# Minibinder design review: a Methylocystis beta-helix protein

The target is a right-handed parallel beta-helix repeat-containing protein from Methylocystis.

Target sequence: MGEMTLVQDEEFMESGGRFAALPGETIFAYCSFDDFEISRPSVEGAIIGCAFTRVTWYWELFNTALILDTTFENCVFQGCSFRSVDFVNCTFKRCRFELDNLGGACLFDDCRVVESAFEDCVFVKDERPGAGPLFSKNRFYGCTQRGTRGERPPFD

Starting binder: MDKFLKRLENLIEMMENGSFFSSKLANMIHDLISKVEDYPDDPDVIEIFSSVIKVFIEIVKKARKK

Structure prediction before any mutation:
């Protein structure tokens, strides 16, 4: 059993160097990420009290991660998958969940979303025949949304 | 619920014994306690909050390392 890596109170403004070298199970606490492209194998640890502003996630897999007290503002997720992720007290403001370069949509599968808000977000659906839903098997508790465009998260 | 409260007690004890205090972490713990009261019998929510406590425990453990 290895210890989890903890990164706290740091500001990241580029994807190279230290950030790229961190393990997938890293815990980020009270960090900020600004104007930044994320290119990691996966996000498997925890994101706690962080702020992402103008961050682009391409083909990122969020796998069993915990995301708590975190704000995503003006972020773009291109073809990202969120699998069995727990979101608690998170805010997505003016975020876009877009298709990747091959037309694949984002996927939220088996996530649990608690007390989180989606404001002015866009969820672009893959309209090709046979494409799966953008939201599958998720559970939502106390969530809110306003100004959603595209496929709506299935709560209200 | 009993398991969740026990884990919360353990977290508080670890913070006190380690002389560790973080206003950010304390605020998050306070928010967590408040939200638990909104979902007292939901097994999914209890499980999620238990996972949050486990992560908080790891943060406290790391803060005590030299």
């Amino acid at each position: 059993m290895g210890e989890m890596t903890l990164v706290q109170d740091e500001e990241f403004m580029e994807s190279g160097g230290r950030f790229a070298a961190l393990p997938g199970e890293t815990i980020f606490a009270y960090c900020s990420f600004d104007d930044f492209e994320i290119s990691r194998p996966s996000v498997e640890g925890a994101i706690i009290g962080c702020a992402f502003t103008r961050v682009t996630w391409y083909w990122e897999l969020f796998n069993t991660a915990l995301i708590l007290d975190t704000t995503f503002e003006n972020c773009v997720f291109q073809g990202c998958s969120f699998r069995s992720v727990d979101f608690v007290n998170c805010t997505f403001k003016r975020c876009r969940f877009e298709l990747d370069n091959l037309g694949g949509a984002c996927l939220f599968d088996d996530c649990r979303v608690v007390e989180s808000a989606f404001e002015d977000c866009v969820f672009v659906k893959d309209e090709r025949p046979g494409a799966g839903p953008l939201f599958s098997k998720n559970r939502f508790y106390g969530c809110t949304q306003r100004g959603t465009r595209g496929e709506r998260p299935p709560f209200d | 619920m009993d398991k969740f409260l026990k884990r919360l007690e353990n977290l508080i004890e670890m913070m006190e014994n380690g002389s560790f205090f973080s206003s950010k972490l304390a605020n998050m713990i306070h928010d967590l306690i408040s939200k638990v009261e909104d979902y007292p019998d939901d097994p999914d929510v209890i499980e999620i909050f238990s996972s949050v406590i486990k992560v908080f425990i790891e943060i406290v453990k790391k803060a005590r390392k030299k």

All structures and outcomes here come from computer prediction rather than measurement, and real binding may differ.

## 1. Ile48→Phe

The binder's Ile48, in helix 3, rests against the target's Asp86 and Arg112. Here's my read on Ile48→Phe: probably a loss in affinity. The variant has no reliably predicted placement on the target, which suggests that a rigid ring is too bulky here. The starting binder remains the parent sequence.

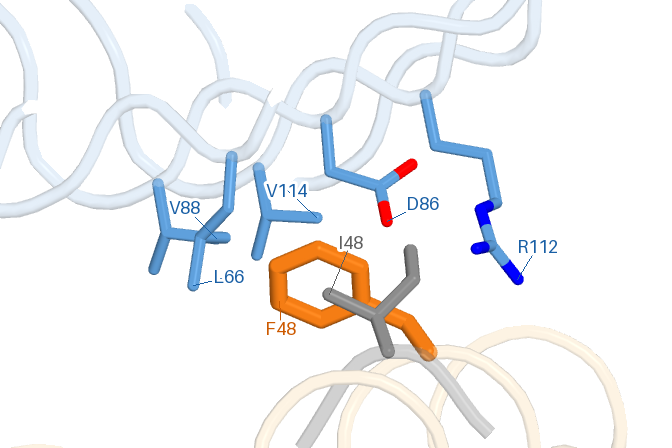
Ile48→Phe near the target's Asp86, Val88, Arg112 and Val114, with the old side chain gray, the new one orange and target residues blue. In every panel, a dashed line is a polar contact in that particular model; some don't hold up in repeat predictions, and the text doesn't count them.

## 2. Ile33→Val and Val36→Leu

The binder's Ile33 and Val36 lie in helix 2, and neither makes lasting contact with the target. The pair gives a predicted affinity gain and is carried forward. The new side chains also stay off the target, but the binder's Phe49 now meets the target's Val88 and Val114. Repacking within the binder may bring that ring onto the hydrophobic patch, though neither substitution can be credited alone.

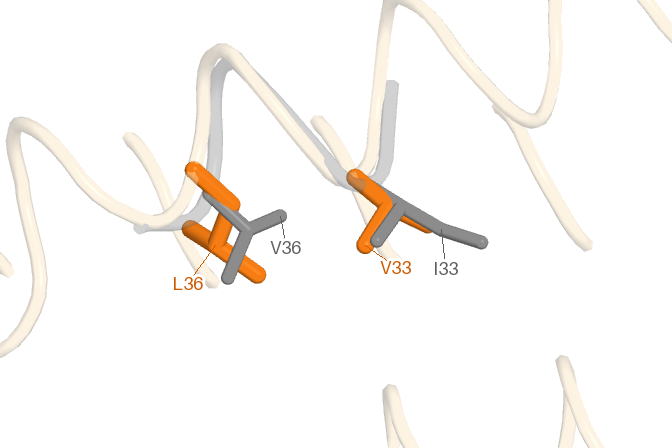
Val36→Leu and Ile33→Val, with no target residue close enough to draw.

## 3. Tyr39→Ile

The binder's Tyr39, in helix 2, lies against the target's Glu115 and Tyr141 and hydrogen-bonds to Glu115 and the Gly142 backbone. With Tyr39→Ile, the binder likely ranks far below the parent sequence. No dependable complex emerges. Isoleucine has neither the ring nor the hydroxyl, and this site probably needs tyrosine's reach and hydrogen bonding.

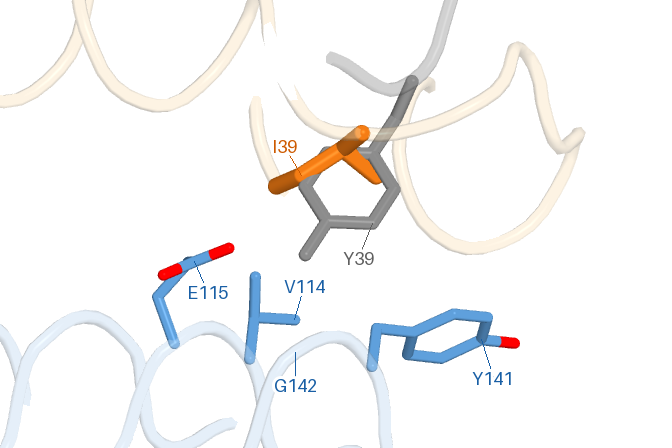
Tyr39→Ile beside the target's Glu115, Tyr141 and Gly142.

## 4. Pro40→Lys

The binder's Pro40 sits in the loop between helices 2 and 3, clear of the target. My read on Pro40→Lys is a probable gain in affinity, and it joins the parent sequence.

Lys40 stays clear too. The binder's Val45 picks up the target's Val114, while its Lys35 loses contact with the target's Asn89 and a salt bridge to Glu115. The bridge from binder Asp44 to target Arg112 also goes. These contacts do not explain the gain, although a more flexible loop might let the helices settle better.

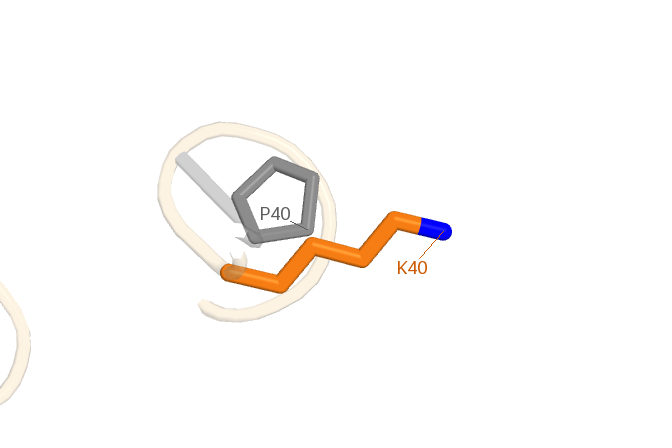
Pro40→Lys, with no target residue near enough to show.

## 5. Tyr39→His and Val55→Pro

The binder's Tyr39 hydrogen-bonds to the target's Glu115 and leans on Tyr141, while Val55 in helix 3 touches the target's Ile27, Ile48 and Leu66. Together the substitutions bring a large predicted loss in affinity. The binder's position becomes uncertain. Histidine is shorter than tyrosine, and proline tends to break a helix, so either could be responsible.

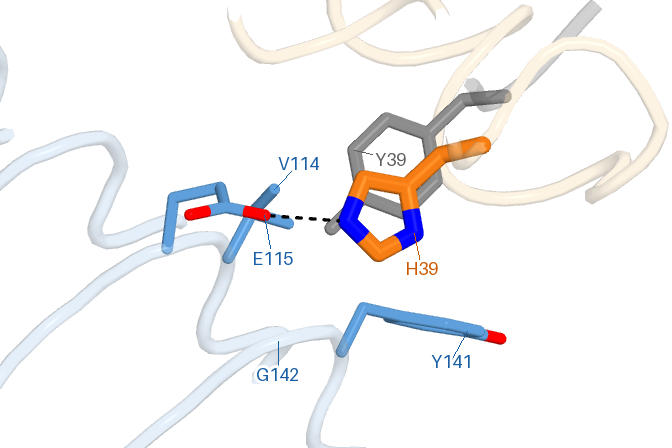
Tyr39→His beside the target's Glu115, Tyr141 and Gly142.

## 6. Ser22→Gln and Glu58→Lys

The binder's Ser22, in a loop, grazes the target's Tyr30, and Glu58 in helix 3 grazes the target's Ile27. With both substitutions, the binder likely ranks below the parent sequence.

Gln22 holds no contact, and Lys58 only brushes the target's Met4. The binder's Phe21 gains the target's Gln8, Ala29 and Tyr30, but its Lys35, Val45 and Val55 lose the target's Glu115, Val114 and Ile48, respectively. This may be a poor trade of central packing for contacts at the edge.

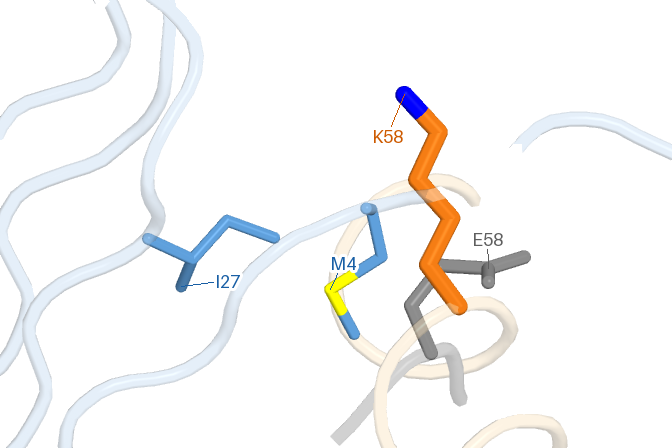
Glu58→Lys near the target's Met4 and Ile27.

## 7. Ile59→Tyr

The binder's Ile59, in helix 3, touches only the target's Leu6. Here's my read on Ile59→Tyr: probably a gain in affinity, so it is kept.

Tyr59 retains Leu6, extends to the target's Ala29 and Tyr30, and hydrogen-bonds to Gln8. The backbone of the binder's Leu25 also bonds to Tyr30, and the target's Val114 exchanges binder Val45 for binder Ile48. Tyrosine seems the right size for this patch, covering nonpolar surface while offering a hydroxyl to its polar rim.

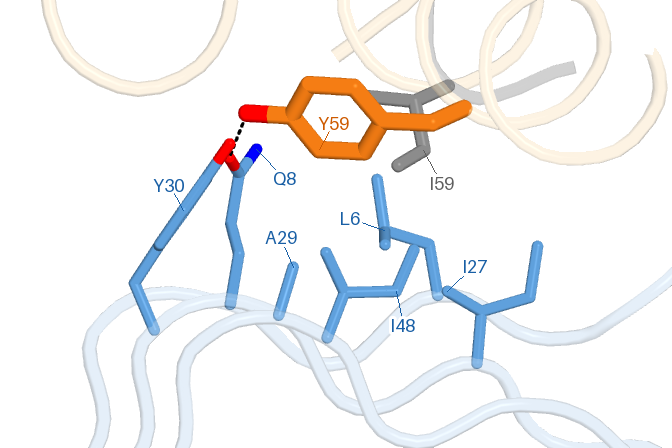
Ile59→Tyr among the target's Leu6, Gln8, Ala29 and Tyr30.

## 8. Ser51→Arg

The binder's Ser51, in helix 3, makes only glancing contact with the target's Leu66. Ser51→Arg yields a predicted affinity loss.

Arg51 lies along Leu66, forms a salt bridge with the target's Asp86 and hydrogen-bonds to the backbone of Thr64 and Ala65. However, the binder's Ile48 and Val52 lose the target's Val114 and Leu68, respectively. Fitting in the long side chain may disturb hydrophobic packing that is worth more than the new polar contacts.

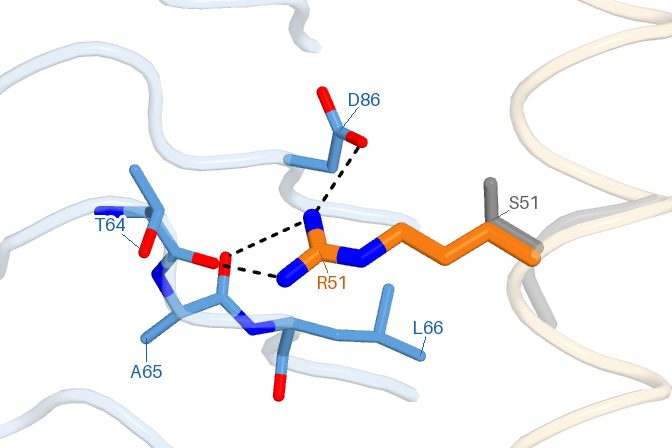
Ser51→Arg beside the target's Thr64, Ala65, Leu66 and Asp86.

## 9. Asp44→Asn

The binder's Asp44, early in helix 3, forms a salt bridge with the target's Arg139 and both touches and hydrogen-bonds to Tyr141. With Asp44→Asn, the binder likely ranks alongside the parent sequence, which stays unchanged. The binder docks differently, however, and Asn44 has no lasting partner. The tie therefore says little about whether the original arrangement can spare the charge.

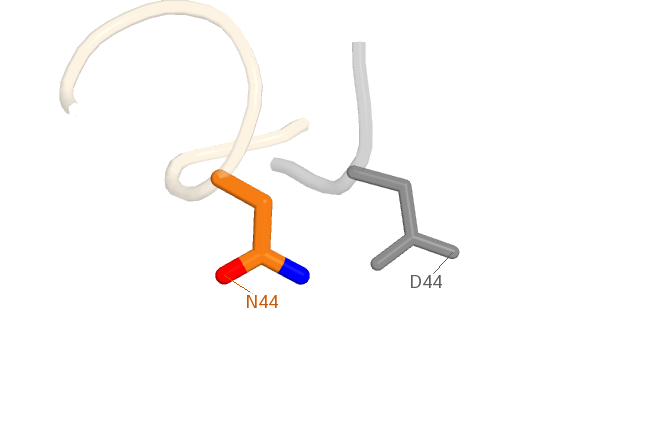
Asp44→Asn, with the old binder laid onto the new pose and no target residue close enough to draw.

## 10. Lys24→Arg and Lys66→Gln

The binder's Lys24, in helix 2, pairs with the target's Asp9 and rests on Tyr30, while its terminal Lys66 has no regular partner. My read on the pair is a probable gain in affinity, and both enter the parent sequence.

Arg24 keeps the salt bridge and the Tyr30 contact, and Gln66 adds a hydrogen bond to the target's Gln8. The binder's Leu25 loses its backbone bond to Tyr30, and its Ile48 leaves the target's Val114. The new bond could help, as could arginine's flat charged group against an aromatic ring, but the two effects are not separated.

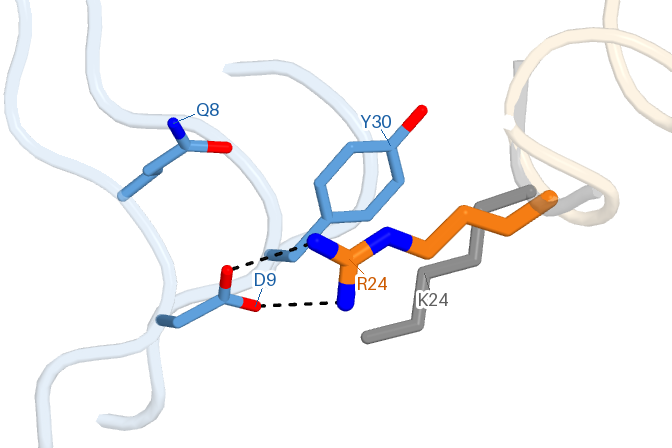
Lys24→Arg near the target's Gln8, Asp9 and Tyr30.

## 11. Phe21→Lys and Asp44→Asn

The binder's Phe21, in a loop, has no stable target contact, while Asp44 bonds to the target's Arg139 and Tyr141. This variant shows a large predicted affinity loss.

Lys21 finds no partner, and Asn44 merely skims the target's Arg112, Arg139 and Tyr141. The binder's Tyr59 loses the target's Ile48, and its Asp38 approaches the like-charged target Glu115. Losing the salt bridge plausibly hurts, and removing Phe21 may also disturb the binder's own packing.

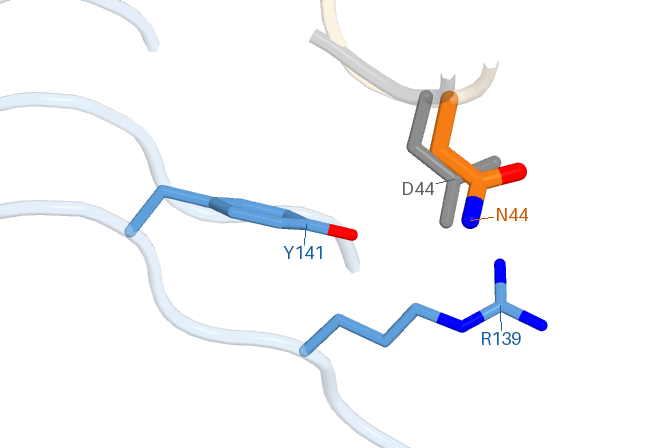
Asp44→Asn beside the target's Arg139 and Tyr141.

## 12. Asp44→Asn

This round changes only the binder's Asp44, the partner of the target's Arg139 and Tyr141, in the updated parent sequence. With Asp44→Asn, the binder likely ranks below that parent.

As in round 9, the binder docks differently and Asn44 is left unpaired. The charge seems to help fix the binder's position, though the cost of removing it depends on the surrounding sequence. The steeper drop in round 11 suggests that Phe21→Lys adds a penalty there.

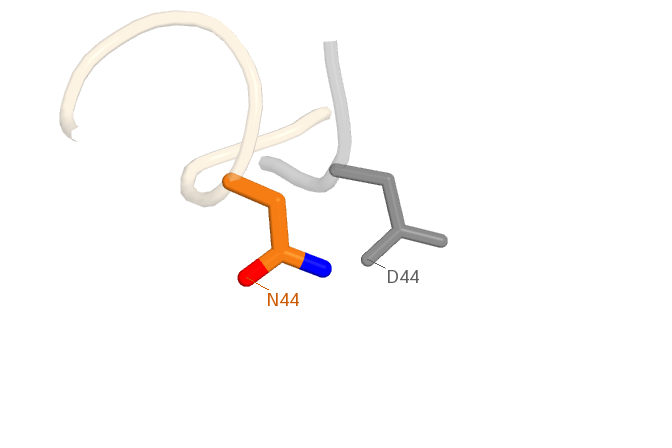
Asp44→Asn, with the old binder superimposed on the new pose and no target residue within drawing range.

## 13. Lys62→Ile

The binder's Lys62, late in helix 3, lies across the target's Glu3, Met4 and Leu6, with a salt bridge to Glu3 and a hydrogen bond to the Met4 backbone. Here's my read on Lys62→Ile: probably no real difference in affinity, and it is not kept. Ile62 touches the same residues without either polar bond, and the binder's Ile48 regains the target's Val114. Nonpolar contact may be enough here, since exposed salt bridges often contribute little.

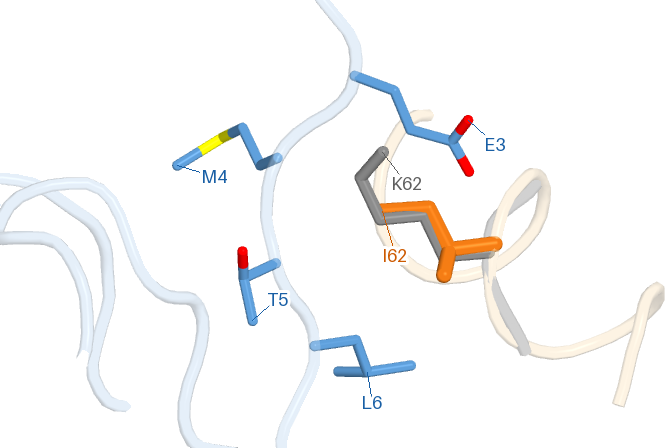
Lys62→Ile against the target's Glu3, Met4 and Leu6.

## 14. Leu25→Val and Val55→Arg

The binder's Leu25, in helix 2, brushes the target's Tyr30, and Val55 sits against the target's Leu66. The predicted result is a loss in affinity. The binder shifts to another placement, where neither new residue holds a contact. A long, charged arginine probably suits the hydrophobic surface around Leu66 poorly, though Val25 may share the blame.

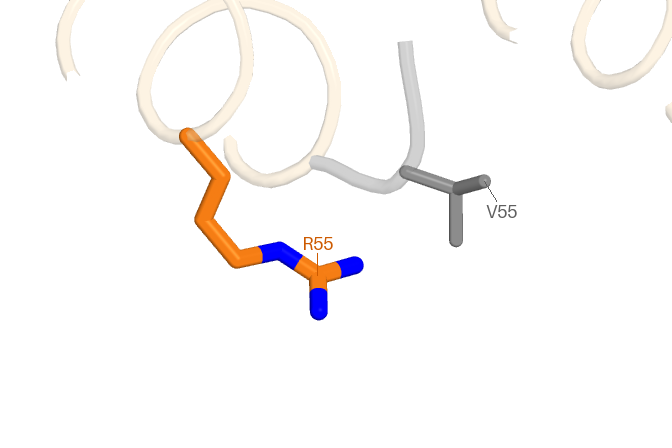
Val55→Arg, with the old binder laid onto the new pose and no target residue near enough to show.

## 15. Tyr59→Trp

The binder's Tyr59 covers the target's Leu6, Gln8, Ala29, Tyr30 and Ile48 and hydrogen-bonds to Gln8. With Tyr59→Trp, the binder likely ranks far below the parent sequence.

Trp59 keeps all these contacts, but the binder's Phe49, Val52 and Gln66 lose the target's Val114, Leu68 and Gln8, respectively. New links from binder Met28 to target Ile48 and binder Glu47 to target Arg112 apparently do not compensate. The larger ring may wedge helix 3 out of its best fit.

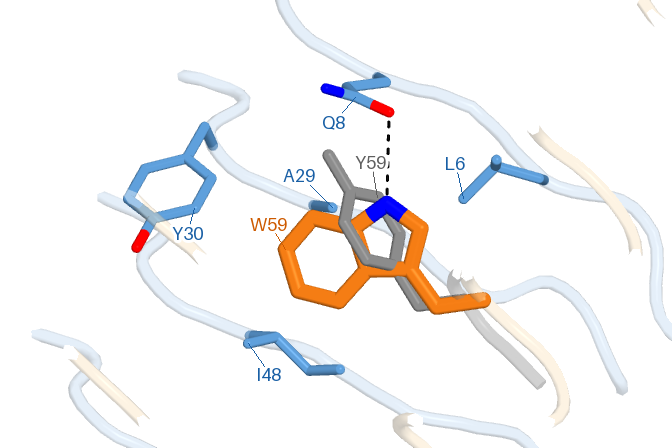
Tyr59→Trp among the target's Leu6, Gln8, Ala29, Tyr30 and Ile48.

## 16. Phe56→Met

The binder's Phe56, in helix 3, rests on the target's Leu68. My read on Phe56→Met is that affinity probably changes little, so phenylalanine stays.

Met56 only just reaches Leu68. The binder's Met28 gains the target's Ile48 as Tyr59 loses it, and binder Leu25 and Tyr39 regain hydrogen bonds to the target's Tyr30 and Gly142, respectively. Such small adjustments may offset the looser packing.

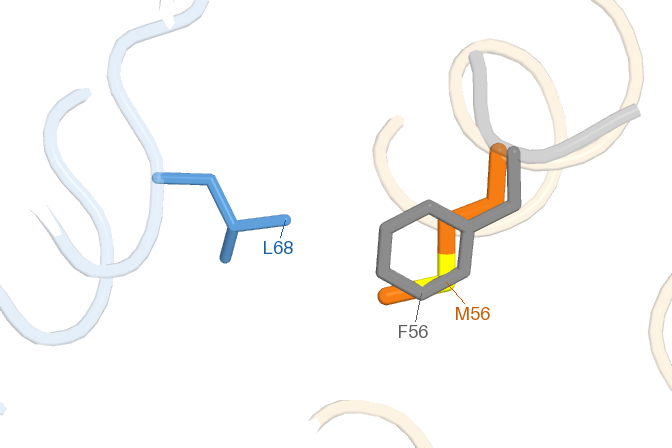
Phe56→Met beside the target's Leu68.

## 17. Leu25→Phe

The binder's Leu25 is in marginal contact with the target's Tyr30. Leu25→Phe gives predicted affinity parity and is not carried forward. Phe25 is just as marginal, so the ring appears to find little extra surface. Elsewhere, the binder's Ile48 trades the target's Asp86 for Val114, and Gln66 loses its bond to the target's Gln8.

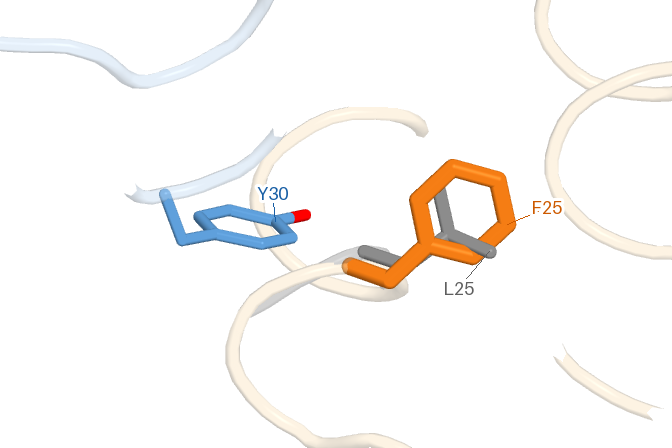
Leu25→Phe near the target's Tyr30.

## 18. Asp31→Lys and Ser51→Arg

The binder's Asp31, in helix 2, sits near the like-charged target Asp69, and Ser51 grazes the target's Leu66. With both substitutions, the binder likely ranks far below the parent sequence.

Lys31 forms a salt bridge with Asp69. Arg51 repeats its round 8 contacts but now also approaches the target's positive Arg112. The binder's Phe49 and Tyr59 lose the target's Val114 and Ile48, respectively. Again, added salt bridges seem to cost hydrophobic packing. Arg51 is suspect after round 8, while Lys31 is never tested alone.

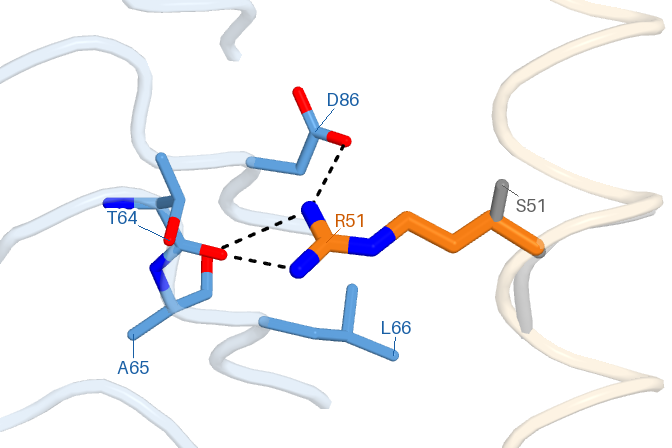
Ser51→Arg beside the target's Thr64, Ala65, Leu66 and Asp86.

## 19. Asp42→Val

The binder's Asp42, in the loop before helix 3, touches the target's Tyr141. Here's my read on Asp42→Val: probably no real difference in affinity, and it is not kept. Val42 touches the same ring, suggesting that charge matters little here. The binder's Asp44 adds a salt bridge to the target's Arg112, while its Lys62 loses the one to the target's Glu3.

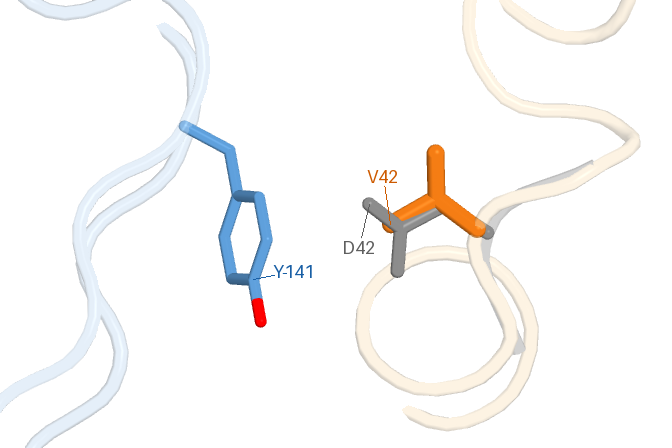
Asp42→Val against the target's Tyr141.

## The best design

The best design is the parent sequence from round 10, carrying Lys24→Arg, Ile33→Val, Val36→Leu, Pro40→Lys, Ile59→Tyr and Lys66→Gln. It is predicted to bind far better than the starting binder, and its interface is modelled with confidence.

Final binder: MDKFLKRLENLIEMMENGSFFSSRLANMIHDLVSKLEDYKDDPDVIEIFSSVIKVFIEYVKKARKQ

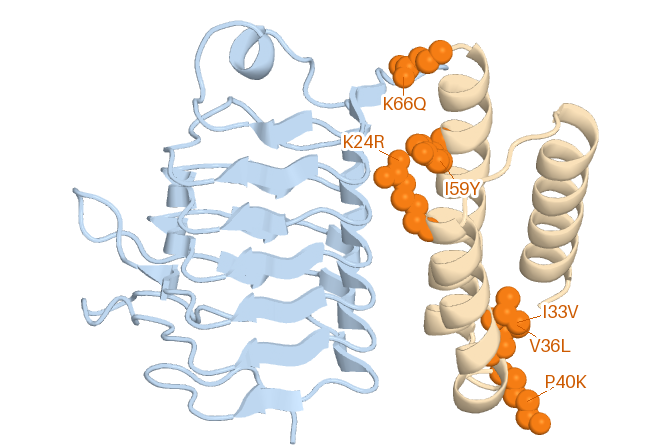
The final complex, with the target pale blue, the binder pale orange and side chains that differ from the start as orange spheres.

## What this target wants from a binder

The predictions favor a closely fitted hydrophobic face on helix 3. The binder's Phe49, Val52, Val55 and Phe56 cover the target's strand residues Val114, Leu66 and Leu68, while binder Ile48 fits against the target's Asp86 and Arg112.

They also favor a tyrosine at each end of this face. The binder's Tyr59 spans the patch around the target's Leu6 and Tyr30 and bonds to Gln8, while Tyr39 engages the target's Glu115 and Tyr141. An acidic binder residue 44 opposite the target's Arg139 appears to hold the arrangement in place. Arg24 facing the target's Asp9 and Gln66 facing its Gln8 are favored as a pair. Binder positions 25, 42, 56 and 62 each tolerate the hydrophobic replacement tried, and changes off the interface can help.

The predictions disfavor Phe48, Trp59, Ile39 and Arg51 in the binder. Proline or arginine at position 55 also looks risky, though each is tested only alongside another substitution. Overall, they favor preserving the hydrophobic fit over adding bulk or salt bridges that disturb it.